User: The target is a YtkA-like protein from Alphaproteobacteria: MIRCAVWFLIWSSAAFACDVTGQRVNSEVQNAPEVYLSVDEIPLAQPFSLLVSVCSETAVGQMRVDAIMPAHQHGMNYTPKVTALDGRTFRVDDMLFHMPGLWELQVDVDINDQSIFYTSKIALK
The starting nanobody, numbered sequentially along its chain, is: EVQLVESGGGLVQTGDSLRLSCAASGSVSSDASMAWFRQAPGKQRELVARVYGDGSTKYADFAKVRFTISRDTAKQTVYLQMSSLRPEDTAVYYCAVTQNIRNYWGQGTQVTVSS

The two are predicted to dock like this:
Amino acid sequence: MIRCAVWFLIWSSAAFACDVTGQRVNSEVQNAPEVYLSVDEIPLAQPFSLLVSVCSETAVGQMRVDAIMPAHQHGMNYTPKVTALDGRTFRVDDMLFHMPGLWELQVDVDINDQSIFYTSKIALK
Amino acid sequence: EVQLVESGGGLVQTGDSLRLSCAASGSVSSDASMAWFRQAPGKQRELVARVYGDGSTKYADFAKVRFTISRDTAKQTVYLQMSSLRPEDTAVYYCAVTQNIRNYWGQGTQVTVSS
Repeated sequence: MIRCAVWFLIWSSAAFACDVTGQRVNSEVQNAPEVYLSVDEIPLAQPFSLLVSVCSETAVGQMRVDAIMPAHQHGMNYTPKVTALDGRTFRVDDMLFHMPGLWELQVDVDINDQSIFYTSKIALK
Repeated sequence: EVQLVESGGGLVQTGDSLRLSCAASGSVSSDASMAWFRQAPGKQRELVARVYGDGSTKYADFAKVRFTISRDTAKQTVYLQMSSLRPEDTAVYYCAVTQNIRNYWGQGTQVTVSS
């Protein structure tokens, strides 16, 4: 009985909670963990907060968040504050999109000593 | 700006099928994802199924075999076909649209599965 359980495992999955409510973001890294972004609203030229969930089986290290406007080659004039809420969920405060247009949100996250880069396009009116 | 109206909920018996519909008004991008979530009393809201702008889908494990999500982009409508319903499927089912990282939610439709 016990002997059988020792070797296999089957990964019957350590269940870990990953909030998939938000928008899935893309990485060019194949088989990268899924990342989901969620906000309540994005006010023009006012600070907002964003929730980031990283669906990784291993614990997530540091996260860095930025955004740029590709057409204008401008970023935020503001450094957002990233707070880990648990090993896979982060709150990002002090996001600020100062002009309407196309923004590229960038999330760079450390997983297994590798930085993985995710982007999402956001059209702000 | 986006408003969602769910329909198709109701009281059914174990083993029945039910089709939920959700029509979005306002501007919904073709890149938006549309999804169904559910919340049973005393439990956290959970994903049932999602369809992304590229047509790919994601299902919760409990839904993989019994439920099918589909969308009609021209009508801005998402459907959930539910088969072989069980009492544990009893919940309020919410439609969601996600675009520009914002979530828009409907008010929900009750599905009750009696034994």

Advisor: Every structure and binding outcome discussed here is a computational prediction, not a measurement.

User: Does K58R, in the binder's CDR2, make association with the target less stable?

Advisor: No, predicted stability is about the same. Lysine and arginine are both positive, and each forms a salt bridge with target E34. The parent sequence stays as it is.

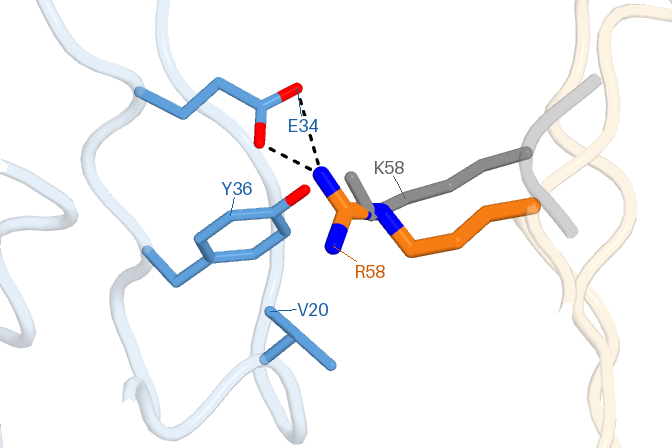
K58R near target V20, E34 and Y36, with the old side chain gray, the new one orange and target residues blue. Here and below, any dashes link polar atoms that lie close in one sampled model; the description keeps to bonds found in a majority of the models.

User: Does K58R/N103T, which also changes CDR3, improve complementarity at the interface?

Advisor: Yes, predicted binding improves. R58 keeps the salt bridge to target E34 and adds a hydrogen bond to Y36. Position 103 loses its hydrogen bond to target S38, and the threonine only grazes T21, G22 and V39. Since K58R alone is neutral, N103T seems to matter, perhaps in concert with R58. Both enter the parent sequence.

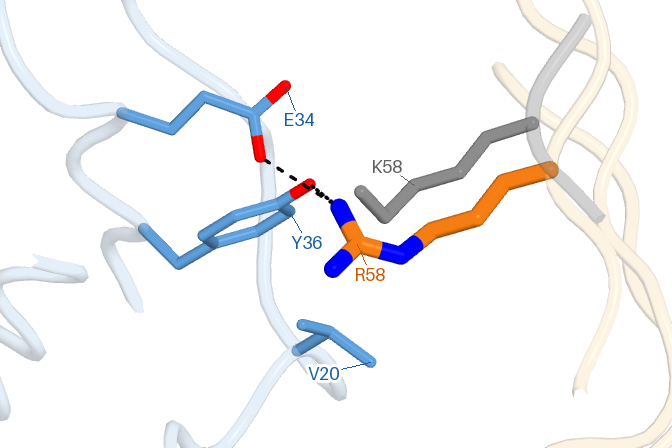
K58R beside target V20, E34 and Y36.

User: Could you tell me whether Y52V, in CDR2, improves affinity?

Advisor: Yes, predicted affinity improves. The tyrosine lies against target R24 and hydrogen-bonds to Y36, while valine hardly reaches either. The smaller side chain may let the binder settle differently: its S33 and R50 gain hydrogen bonds to the target backbone at G22 and C18, and its R58 leaves E34 for C18 and D19. Y52V is carried forward.

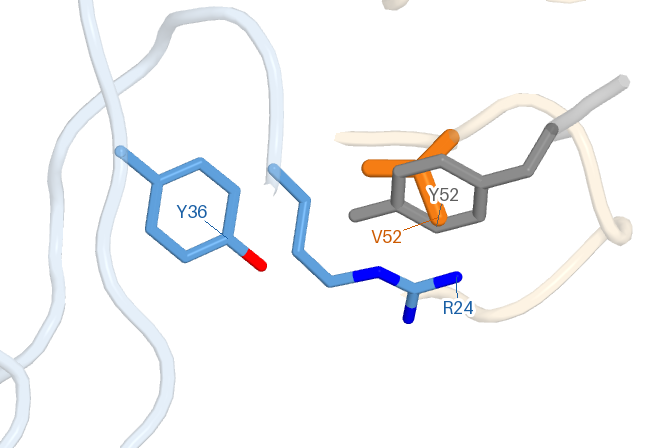
Y52V with target R24 and Y36.

User: How does T103H affect recognition of the target?

Advisor: Predicted recognition suffers badly, and no reliable binding pose emerges. In the current parent sequence, T103 hydrogen-bonds to target S38 and pairs backbone to backbone with V39. A histidine ring may be too bulky so close to that strand. T103 stays.

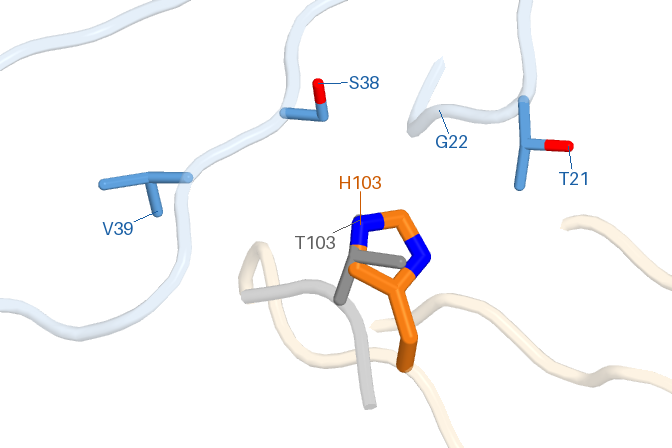
T103H among target T21, G22, S38 and V39.

User: Does T103A make the association less stable?

Advisor: Yes, the modelled association becomes less stable. Alanine preserves the backbone bond to target V39 but has no hydroxyl to offer S38. New contacts from binder V52 and T98 apparently fail to compensate, so smallness alone seems insufficient. The mutation is dropped.

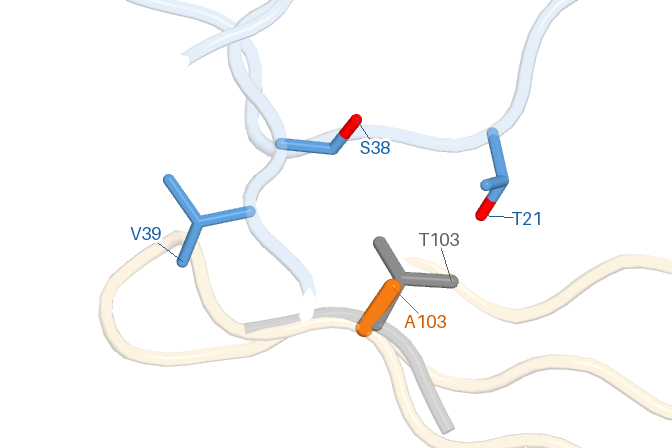
T103A near target T21, S38 and V39.

User: Does S33H, in CDR1, improve complementarity?

Advisor: No, predicted binding worsens sharply, leaving the binder's placement uncertain. S33 hydrogen-bonds to the backbone of target G22, and a ring may not fit against this loop. The parent sequence is unchanged.

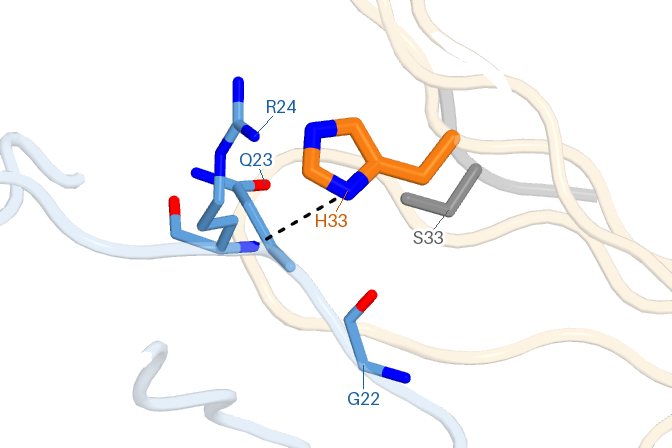
S33H beside target G22, Q23 and R24.

User: I'd like to know whether N100I, in CDR3, improves affinity.

Advisor: No, predicted affinity drops steeply, with no trustworthy pose. N100 bonds through its backbone to target Q23 and through its side chain to the backbone of A123. Isoleucine cannot make the second bond, and its branching might disturb the loop. N100 stays.

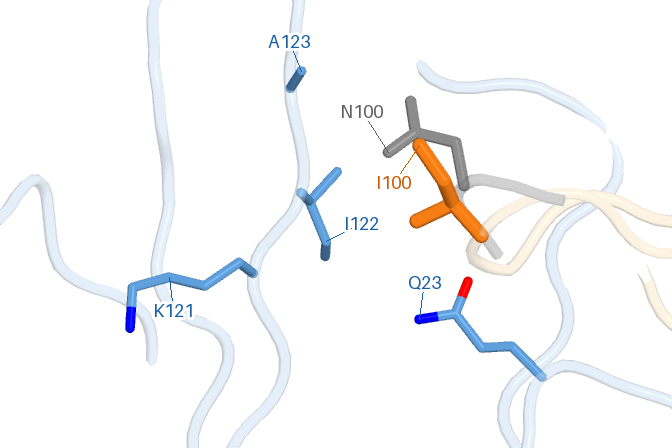
N100I overlaid on the parent sequence's pose, with target Q23, K121, I122 and A123.

User: Can you help me understand the effect of R102M, also in CDR3, on recognition?

Advisor: Recognition is predicted to suffer. R102 lies along target V39, D40 and E41 and hydrogen-bonds to the D40 backbone. Methionine still touches V39 and E41, but it loses the D40 contacts and brings no positive charge to this acidic patch, which plausibly explains the decline. R102 is retained.

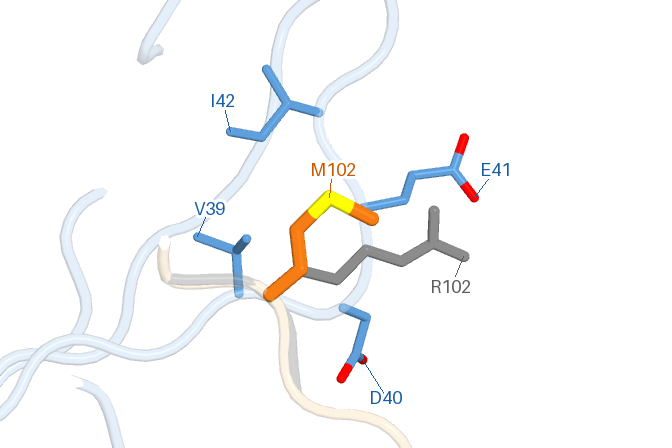
R102M against target V39, D40, E41 and I42.

User: Does T103Q destabilise the association?

Advisor: Yes, the computed association is far less stable. Glutamine keeps the backbone pairing with target V39, but it merely rests against S38 and hydrogen-bonds to the T21 backbone instead. Binder R102 also loses its packing against D40. The longer side chain may suit this spot poorly, though the contacts do not explain so large a fall. T103 stays.

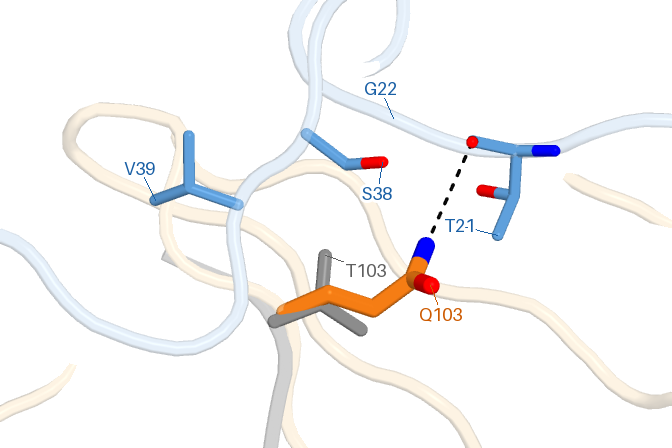
T103Q with target T21, G22, S38 and V39.

User: Does D54N, in CDR2, make the interface more complementary?

Advisor: No, predicted binding is much worse, and the model finds no convincing pose. D54 forms a salt bridge with target R24. Asparagine is nearly the same shape but neutral, which points to the charge as the important feature. The mutation is set aside.

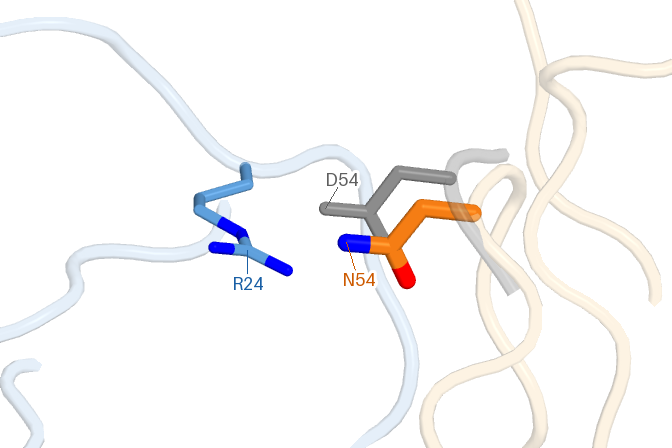
D54N next to target R24.

User: Could you tell me whether R58K/T103N improves affinity?

Advisor: No, predicted affinity falls a long way with these two starting residues restored. K58 keeps the salt bridge to target D19 but loses arginine's packing and hydrogen bond with C18. N103 holds the backbone bond to target V39 but misses S38. This step alone cannot divide the blame, and neither mutation is kept.

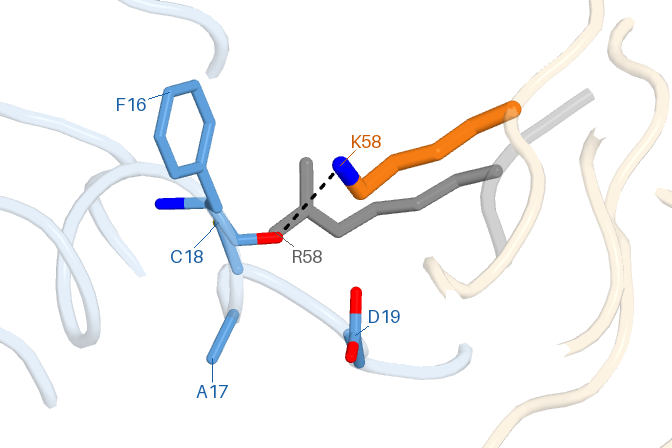
R58K near target F16, A17, C18 and D19.

User: What does T103N alone do to recognition?

Advisor: Modelled recognition suffers, though less than with the pair. The bond to target S38 is again missing, and neighbouring binder R102 shifts from D40 and E41 to I42. The milder loss suggests that R58K contributes to the previous step's decline. The parent sequence keeps T103.

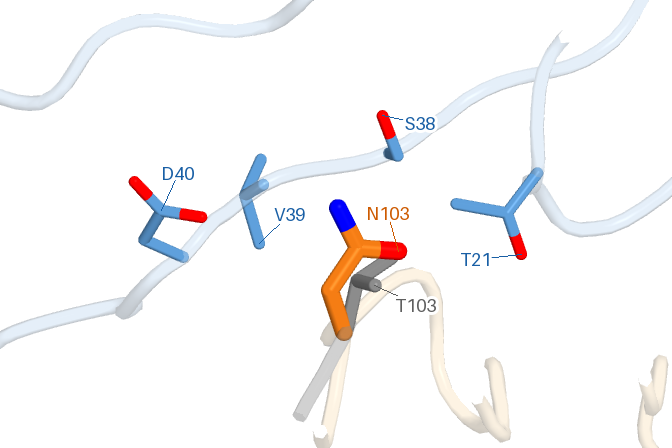
T103N beside target T21, S38, V39 and D40.

User: Does R58K/R102K make the association less stable?

Advisor: Yes, it is predicted to be much less stable. K58 still touches target C18 but loses both the hydrogen bond there and the D19 salt bridge. K102 lies against target D40 and E41, without arginine's V39 contact or its bond to the D40 backbone. Both charges are preserved, so arginine's reach and extra hydrogen-bond donors probably matter at one or both sites. Both arginines stay.

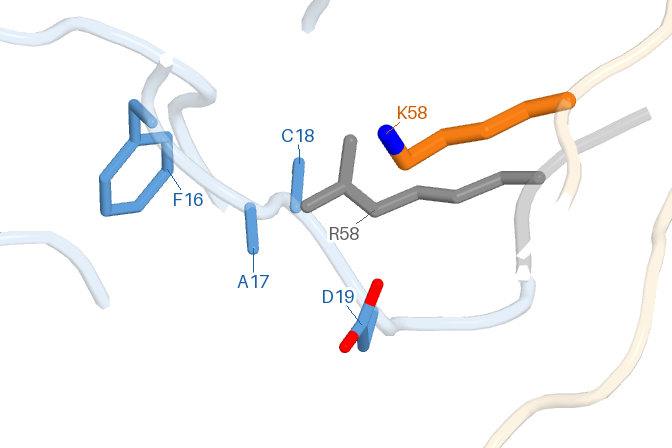
R58K with target F16, A17, C18 and D19.

User: Does N100F/R102K improve complementarity?

Advisor: No, computed binding worsens greatly, with no dependable pose. Phenylalanine cannot replace the side-chain bond from binder N100 to target A123, and lysine may not reproduce the hold of binder R102 on D40. Their effects cannot be separated here, and both are discarded.

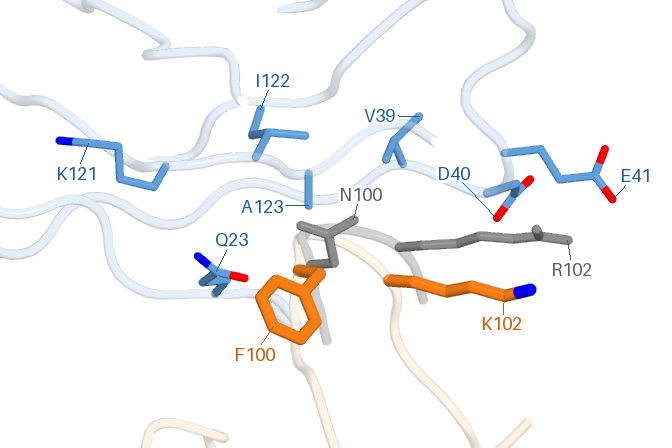
N100F/R102K amid target Q23, V39, D40, E41, K121, I122 and A123.

User: I'd like to know whether S33D improves affinity.

Advisor: Yes, predicted affinity improves. Serine's bond to the target G22 backbone gives way to an aspartate that packs against Q23 and hydrogen-bonds to the R24 backbone. Binder D31 and L47 gain backbone hydrogen bonds to target Q23 and D19. These gains seem to outweigh the loss of bonds to target C18 and Y36, and the approach of binder R58 to the like-charged target R24. S33D joins the parent sequence.

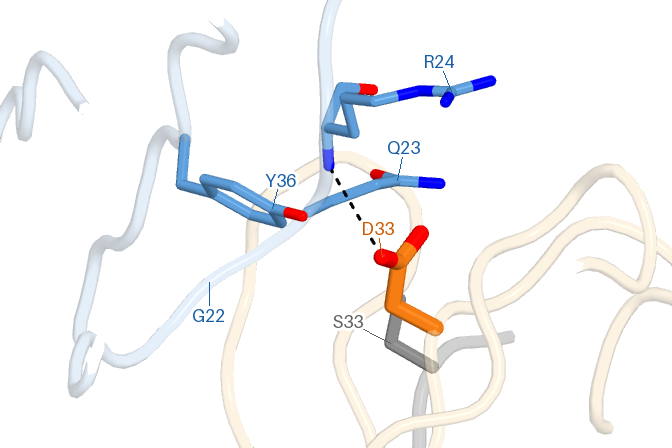
S33D near target G22, Q23, R24 and Y36.

User: How does R102F affect recognition?

Advisor: Predicted recognition suffers severely, and the binder cannot be placed with confidence. Phenylalanine offers neither arginine's hydrogen bond to the target D40 backbone nor its positive charge, and a rigid ring probably suits the acidic D40 and E41 poorly. R102 stays.

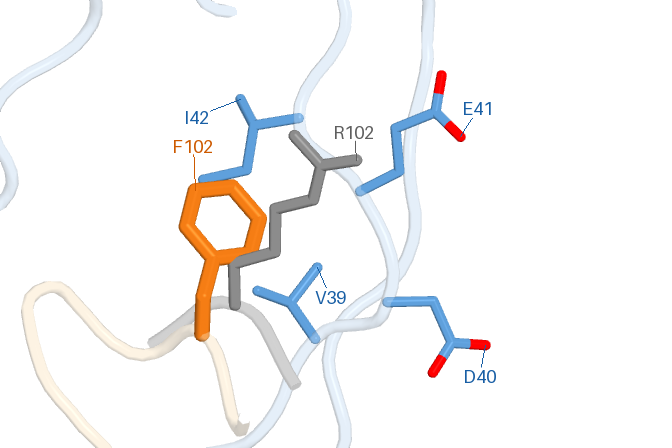
R102F beside target V39, D40, E41 and I42.

User: Which design is best overall?

Advisor: The one carrying S33D/Y52V/K58R/N103T, which has a confidently modelled interface and is predicted to bind far better than the start: EVQLVESGGGLVQTGDSLRLSCAASGSVSSDADMAWFRQAPGKQRELVARVVGDGSTRYADFAKVRFTISRDTAKQTVYLQMSSLRPEDTAVYYCAVTQNIRTYWGQGTQVTVSS

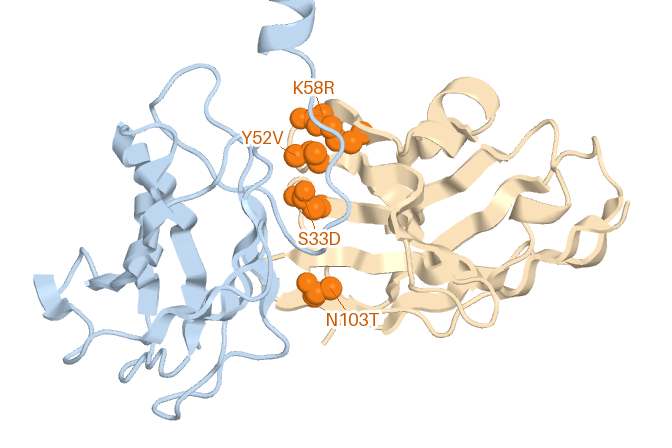
The final complex, with the target pale blue, the binder pale orange and side chains that differ from the start as orange spheres.

User: What does this target want from a binder?

Advisor: The predictions favor a CDR3 that pairs with the target backbone at V39. Binder I101, which no step changes, does so while packing against target L37, V39, I42 and I122. Around it, the preferred residues are asparagine at 100 to bond with target A123, arginine at 102 along D40 and E41, and threonine at 103, whose hydroxyl reaches S38.

On the target's D19 to R24 loop, the models favor aspartate at binder 33 for the backbone, aspartate at 54 for the R24 charge, and valine over tyrosine at 52. Arginine appears preferable at 58, where it finally pairs with target E34, although it makes no difference alone at the start. Binder R50 bonds to the loop's backbone, and framework F37, L47 and W105 pack against it, all left untested.

The predictions argue against rings at binder 33, 102 and 103, hydrophobic replacements at 100 and 102, neutralising D54, and exchanging T103 for alanine or an amide.